Mutating a minibinder against a YbjN domain-containing protein

The target is a YbjN domain-containing protein from Sandarakinorhabdus cyanobacteriorum.

Target sequence: MREVGYRAELAQDDLIKSGAGGLSFQITVFAGHSIQCWLGIGPTEPDDFSDTDVFAFNKKYRFAKSYVRIGDTGIRSIMLEQDFLFDVTLPDAAVKIREILDIWERSSAYLKTAMRNPALLQDETPKAE

Starting binder sequence: EEEEEDDTVTISVTLVDDDGDPTTFTVTVDPDDDDFGDKVQAQAEKLLEEFEGGSDEAQKLKQIALEAFIFAMKIARNFLNQ

In silico complex, binder last:
Amino acid sequence: MREVGYRAELAQDDLIKSGAGGLSFQITVFAGHSIQCWLGIGPTEPDDFSDTDVFAFNKKYRFAKSYVRIGDTGIRSIMLEQDFLFDVTLPDAAVKIREILDIWERSSAYLKTAMRNPALLQDETPKAE
Amino acid sequence: EEEEEDDTVTISVTLVDDDGDPTTFTVTVDPDDDDFGDKVQAQAEKLLEEFEGGSDEAQKLKQIALEAFIFAMKIARNFLNQ
């Protein structure tokens, strides 16, 4: 299990090293217990979606986590990660995977919105989302 | 030798079976291609046909991988369209 998670991080790092300004998506299905979803967006400048913006994103959105990854060549990327319990051996697995991926799509959209307008993350007033 | 200014989209799906053995399928496409989504789906289907699992679990995993590619494509399109 940990080796597969480590390989997913290495694949993500390889995409960051390309420096082409790319989008990277990784979905890992662990038969019998979980799905891990990742995406990476880069390159970004330090004030583009700052470390403070990442922290504010994680404070506002509870289920997915965002973080900054600096690759071996110094390329800065914004990451999003979300894990789900999932068991492929259950008879409703096909229904569950669609629900999981729909939630992941929503989490990804929240990050896109925040990256386009980080000021929304610094609004301390509670709002309906 | 000229680098393209446009972004690339890379989608990877990794399947870990009950024995803990990982298999990774990767598709990389040019997002400027008008047939971008069709190419992702076609490449994913081709790669997954080469995955020779005979068990019911292996067949379920292949179907899930295809669903994962389709959703990742939807997400990538959303990011690119802004």

Every structure and binding outcome here is a computed prediction, and none has been measured.

What happens when the binder takes Leu61Phe, Ile64Leu and Ala76Gly in its second helix? Leu61 touches target Ala31 and Val88, Ile64 sits among target Val29, Phe86, Val88 and Ile97, and Ala76 meets target Phe25. The result is a large predicted loss, and the starting binder remains the parent sequence. The candidate cannot be placed reliably on the target. Reshaped side chains may fit poorly, and glycine may weaken the helix.

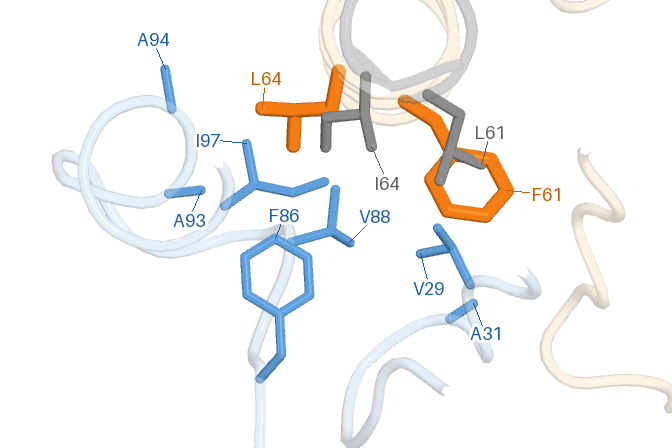
Ile64Leu and Leu61Phe near target Val29, Val88 and Ile97, with old side chains gray, new ones orange and target residues blue. In every panel, a dashed line is a polar contact in that particular model; the text counts only contacts that most of the models share.

How does Ala68Leu fare alone? In the same helix, Ala68 rests against target Ile27. Predicted binding hardly changes, so the mutation is dropped. Leucine keeps that contact and reaches target Leu101, which suggests room for a larger side chain but little benefit from it.

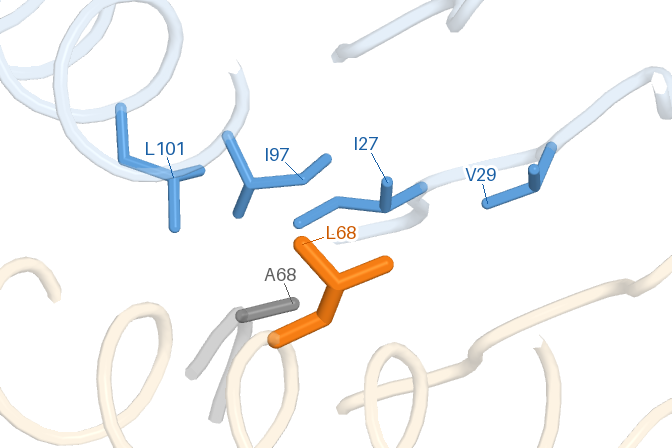
Ala68Leu beside target Ile27 and Leu101.

What about Asp7Ser, Thr8Ile, Ser12Thr and Glu67Met? Loop residue Asp7 touches target Gly21. In the binder's first strand, Thr8 pairs its backbone with target Leu23, while Ser12 pairs with target Phe25 and Ile27 and touches Gln26. On the helix, Glu67 forms a salt bridge with target Arg98. The prediction stays level, and nothing is kept. Strand pairing persists, Ser7 hydrogen-bonds to the target's Gly21 backbone, and Met67 lies against target Ile97, Arg98 and Leu101. Losing the salt bridge, and the contact of binder Glu57 with target Val88, may offset these additions.

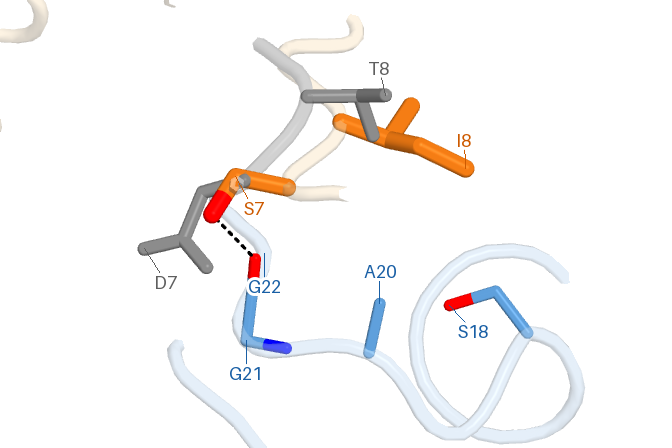
Thr8Ile and Asp7Ser near target Gly21 and Gly22.

What does Glu67Met do alongside Val9Ile and Asp32Glu? Glu67 pairs with target Arg98, strand residue Val9 touches target Phe25, and loop residue Asp32 has no lasting target contact. This candidate brings a predicted gain and becomes the parent sequence. Ile9 adds target Leu23, Met67 again meets target Ile97, Arg98 and Leu101, and Glu32 stays unengaged. Binder Val13 and Ala72 also pick up target Ile27 and Trp104, respectively. Broader hydrophobic packing is a plausible cause, though no single mutation can be credited.

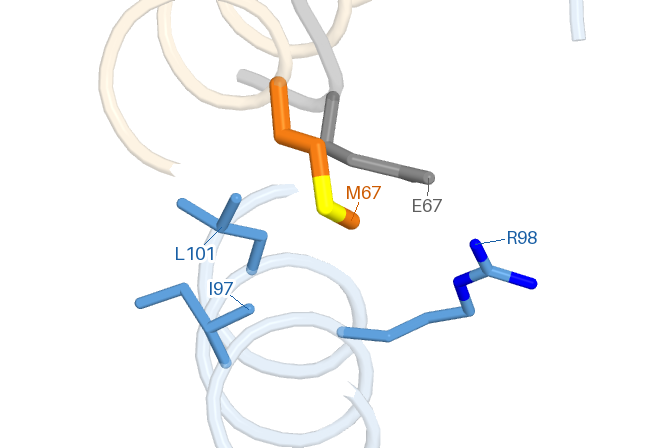
Glu67Met beside target Ile97, Arg98 and Leu101.

Does Ser12Thr matter on its own? In this parent sequence, Ser12 makes only backbone hydrogen bonds, to target Phe25 and Ile27. A predicted gain follows, and threonine is carried forward. It keeps those bonds and touches target Gln26 as the binder shifts. Its branched side chain favors strands and may steady the pairing, although the earlier combination containing it shows no net benefit.

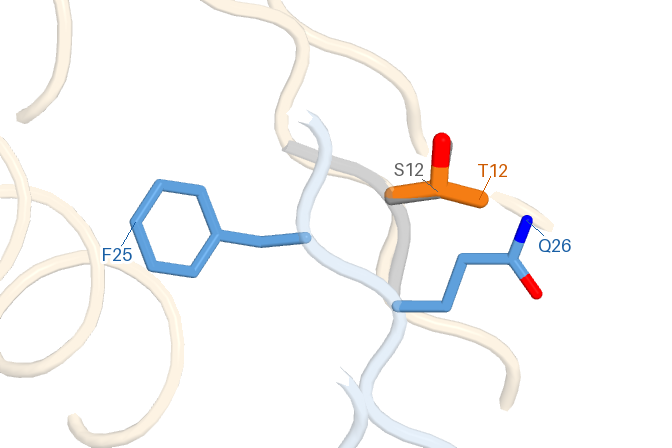
Ser12Thr beside target Phe25 and Gln26.

What comes of Val13Ile, Ile75Met, Asn78Asp and Gln82Asn? Val13 touches target Ile27, and helix residue Ile75 nestles among target Phe25, Trp104, Glu105 and Ser108. Asn78 grazes target Ala109 and Lys112, and the terminal Gln82 rests on that lysine. The predicted loss is large, so the parent sequence stands. The binder shifts, Met75 retains only target Phe25 and Trp104, and Asp78 lies near the similarly negative target Glu105. Thinner packing and charge repulsion could both contribute.

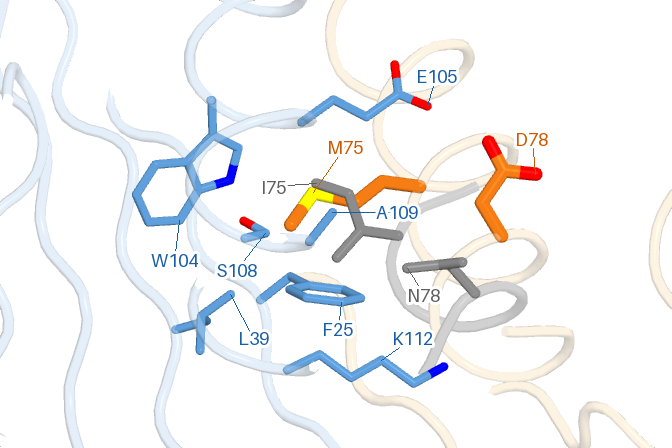
Ile75Met and Asn78Asp near target Phe25, Trp104, Glu105 and Lys112.

And if Ile75Met and Gln82Asn come with Ser55Thr and Ala72Leu? Ile75 and Gln82 begin as before, loop residue Ser55 has no stable target partner, and helix residue Ala72 touches target Phe25. This candidate is discarded with a large predicted loss. Leu72 reaches target Ile27, but Met75 loses target Ser108, and binder Ile11, Leu61 and Met67 give up hydrophobic contacts. Extra bulk at position 72 may disturb the surrounding fit.

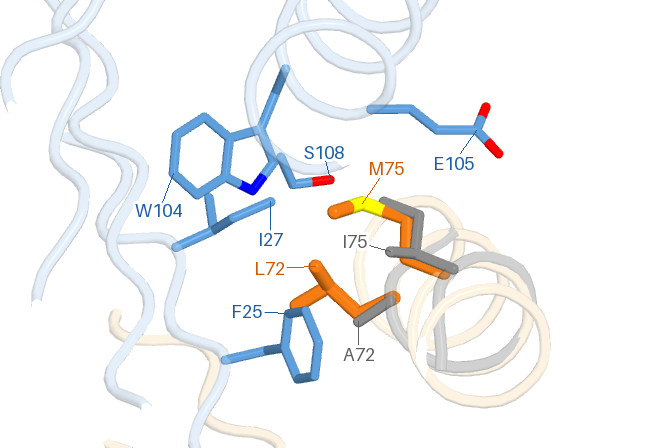
Ile75Met and Ala72Leu near target Phe25, Ile27 and Trp104, with the old binder overlaid on the new pose.

How do Asp6Glu, Thr12Asp and Ile75Met work together? Loop residue Asp6 brushes target Gly21, Thr12 pairs with the target strand and touches its Gln26, and Ile75 spans target Phe25, Trp104, Glu105 and Ser108. They produce a large predicted loss and are not kept. Asp12 preserves the pairing, but the binder shifts and Met75 loses target Glu105 and Ser108. Flexible methionine may replace isoleucine poorly, though aspartate's low strand preference could also matter.

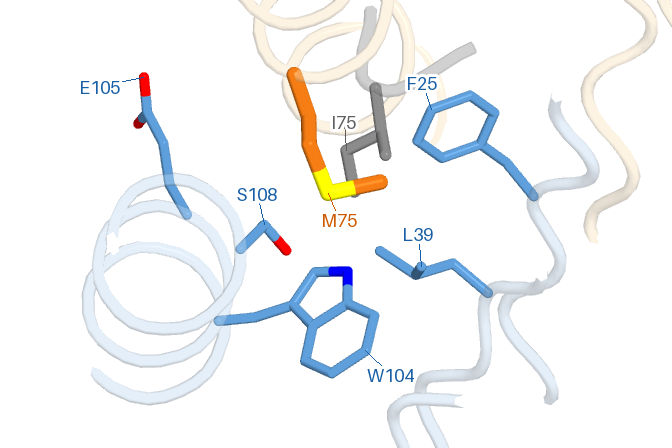
Ile75Met among target Phe25, Trp104, Glu105 and Ser108.

What follows from Glu2Gly, Asp18Lys, Pro31Gly and Ile64Val? In the binder's loops, Glu2 grazes target Ile16, Asp18 grazes target Ala31, and Pro31 has no lasting contact. Ile64 touches target Phe86, Val88 and Ile97. The answer is a predicted gain, and all four enter the parent sequence. Val64 keeps target Phe86 and Ile97, while the loop residues form nothing new with the target. The contacts do not explain the improvement.

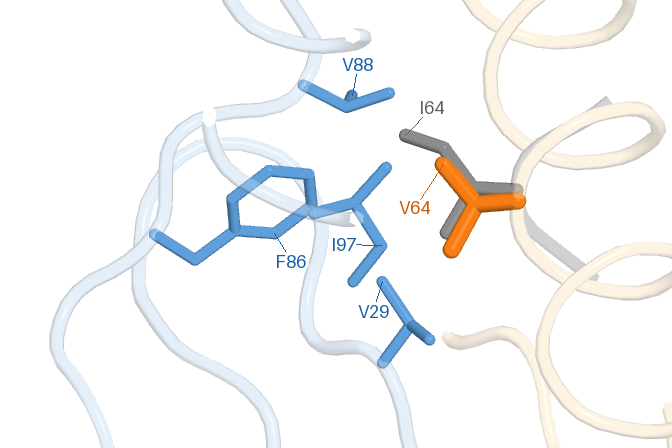
Ile64Val among target Val29, Phe86, Val88 and Ile97.

Do Leu61Met, Lys74Phe and Phe79Leu change anything? Along the helix, Leu61 touches target Val29, Ala31 and Val88, Lys74 forms a salt bridge with target Glu105, and Phe79 contacts target Leu23, Leu39, Ile41, Ser108 and Lys112. Predicted binding is about the same, and the parent sequence stays. Met61 keeps the same partners, Phe74 only skims target Glu105, and Leu79 holds target Leu23, Leu39 and Lys112. The remaining packing apparently suffices without the salt bridge.

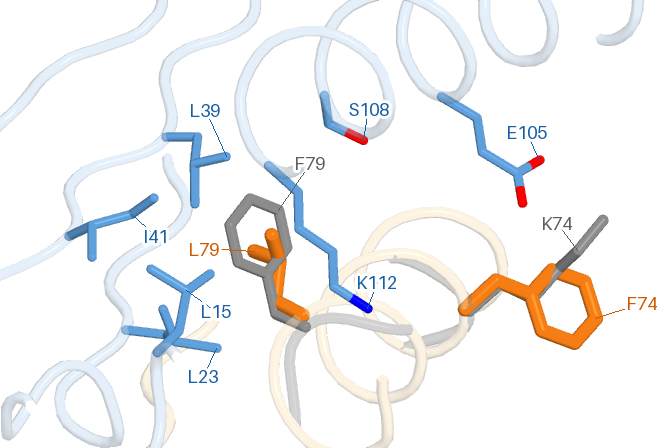
Phe79Leu and Lys74Phe near target Leu23, Leu39, Glu105 and Lys112.

What is the effect of Val13Ile, Ala72Met and Gln82Asn? Val13 meets target Ile27, Ala72 meets target Phe25 and Trp104, and Gln82 meets target Lys112. A large predicted loss rules the candidate out. Ile13 keeps its partner, Met72 adds target Ile27, and Asn82 trades its contact for a backbone hydrogen bond with target Arg116. These contacts give no clear cause, although larger residues at 13 and 72 might crowd each other.

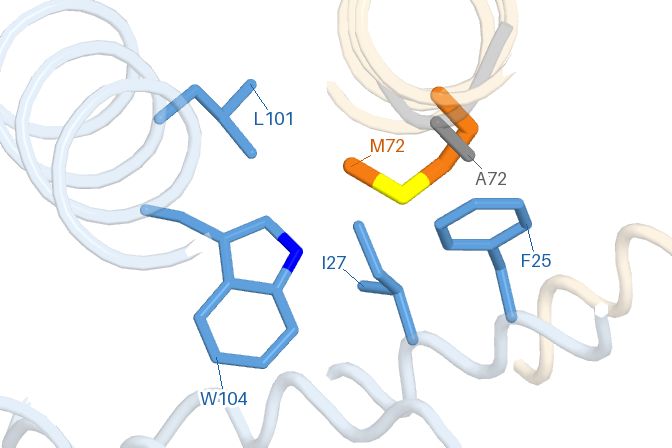
Ala72Met among target Phe25, Ile27, Leu101 and Trp104.

How about Gln82Lys alone? The binder's last residue starts against target Lys112. There is no real predicted gain or loss, and glutamine stays. Lys82 finds no steady partner, while binder Asn81 hydrogen-bonds to target Lys112 and may compensate.

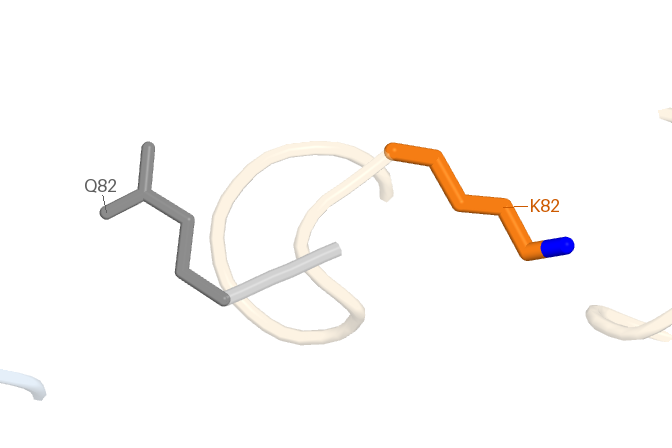
Gln82Lys, with the old binder overlaid on the new pose and no target residue near enough to draw.

Where do Val16Ser, Glu57Ala, Ile75Val and Phe79Ser lead? Strand residue Val16 pairs with target Val29 and Ala31 and touches Phe30, while helix residue Glu57 meets target Thr89. Ile75 and Phe79 cover the target patch around Leu23, Phe25, Leu39 and Trp104. They lead to a large predicted loss and are dropped. No dependable binding arrangement emerges, plausibly because shrinking three hydrophobic side chains, two of them to polar serine, removes too much packing.

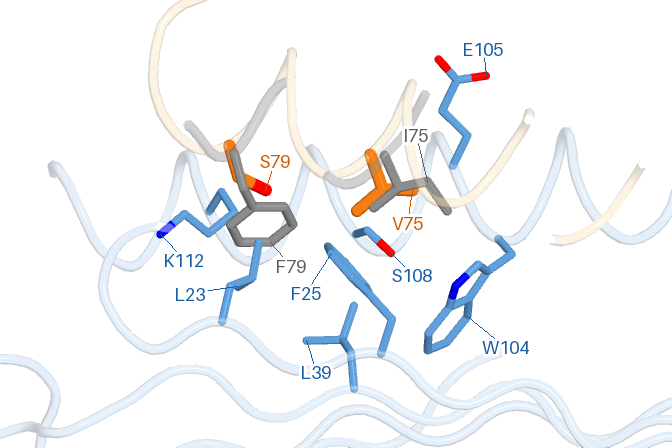
Ile75Val and Phe79Ser near target Leu23, Phe25, Leu39 and Trp104.

What does Gln82Asn do by itself? Gln82 again rests on target Lys112. The prediction is essentially unchanged, and the parent sequence is retained. The shorter Asn82 only brushes target Arg116. This suggests that the earlier losses involving it owe more to the accompanying mutations.

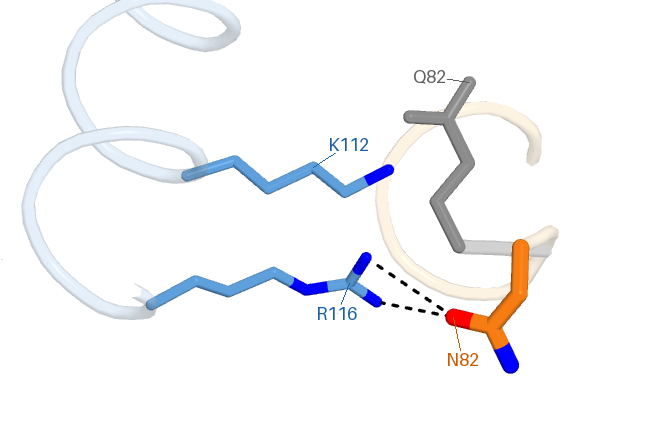
Gln82Asn near target Lys112 and Arg116.

What if Val64Ile and Ala68Leu join Gln82Asn? Val64 touches target Phe86 and Ile97, Ala68 touches target Ile27, and Gln82 touches target Lys112. The combination gives a large predicted loss and is set aside. Ile64 swaps target Phe86 for Val88, and Leu68 adds target Ile97 and Leu101, but binder Ile11 and Val13 lose target Phe25 and Ile27. Leu68 is tolerated beside Ile64 in the starting binder, so any crowding probably depends on later changes, perhaps Met67.

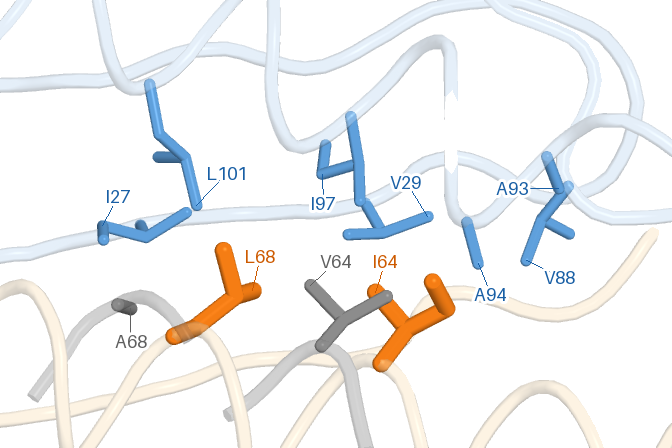
Val64Ile and Ala68Leu near target Ile27, Val88, Ile97 and Leu101.

How does a candidate with Asp6Asn, Thr8Glu, Phe71Tyr and Ile75Thr compare? Asp6 grazes target Gly22, Thr8 pairs with target Leu23, helix residue Phe71 lies on target Leu101 and Asp102, and Ile75 contacts target Phe25, Trp104, Glu105 and Ser108. It shows a large predicted loss and is not adopted. Tyr71 adds a hydrogen bond to target Asp102, but Thr75 retains only target Phe25, and binder Val13 and Ala72 lose their packing. New polar contacts seem unable to replace the hydrophobic ones.

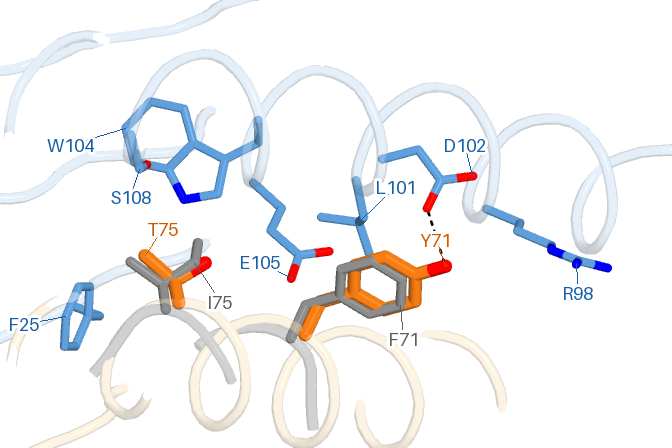
Ile75Thr and Phe71Tyr near target Phe25, Leu101, Asp102 and Trp104.

Which design is best overall? It carries Glu2Gly, Val9Ile, Ser12Thr, Asp18Lys, Pro31Gly, Asp32Glu, Ile64Val and Glu67Met, with a confidently modelled interface and a large predicted gain over the start.

Final binder sequence: EGEEEDDTITITVTLVDKDGDPTTFTVTVDGEDDDFGDKVQAQAEKLLEEFEGGSDEAQKLKQVALMAFIFAMKIARNFLNQ

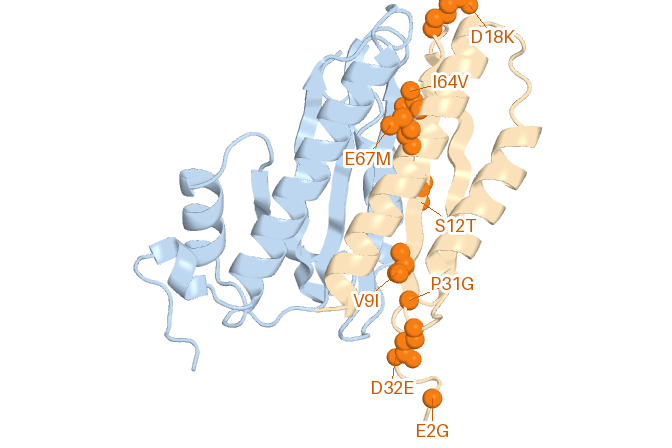
The final complex, with the target pale blue, the binder pale orange and side chains that differ from the start as orange spheres.

So what does this target want from a binder? The predictions favor a strand, binder residues 8 to 16, whose backbone pairs with target Leu23 to Ala31. Threonine suits position 12, and hydrophobic side chains at 9, 11, 13, 15 and 16 cover target Phe25, Ile27, Val29 and Phe30.

They also favor a helix with a hydrophobic face. Binder Leu61, Val64, Met67 and Phe71 cover the region of target Val88, Ile97 and Leu101. Binder Ile75 sits against target Phe25 and Trp104, and position 79 takes phenylalanine or, in one combination, leucine. Position 82 is permissive.

The predictions argue against replacing binder Ile75 or enlarging Ala72: every candidate doing either shows a large predicted loss, though always with other mutations present. Serine at binder positions 16 and 79, glycine at 76 and a negative charge near target Glu105 deserve similar caution, as does added bulk that costs the strand its packing.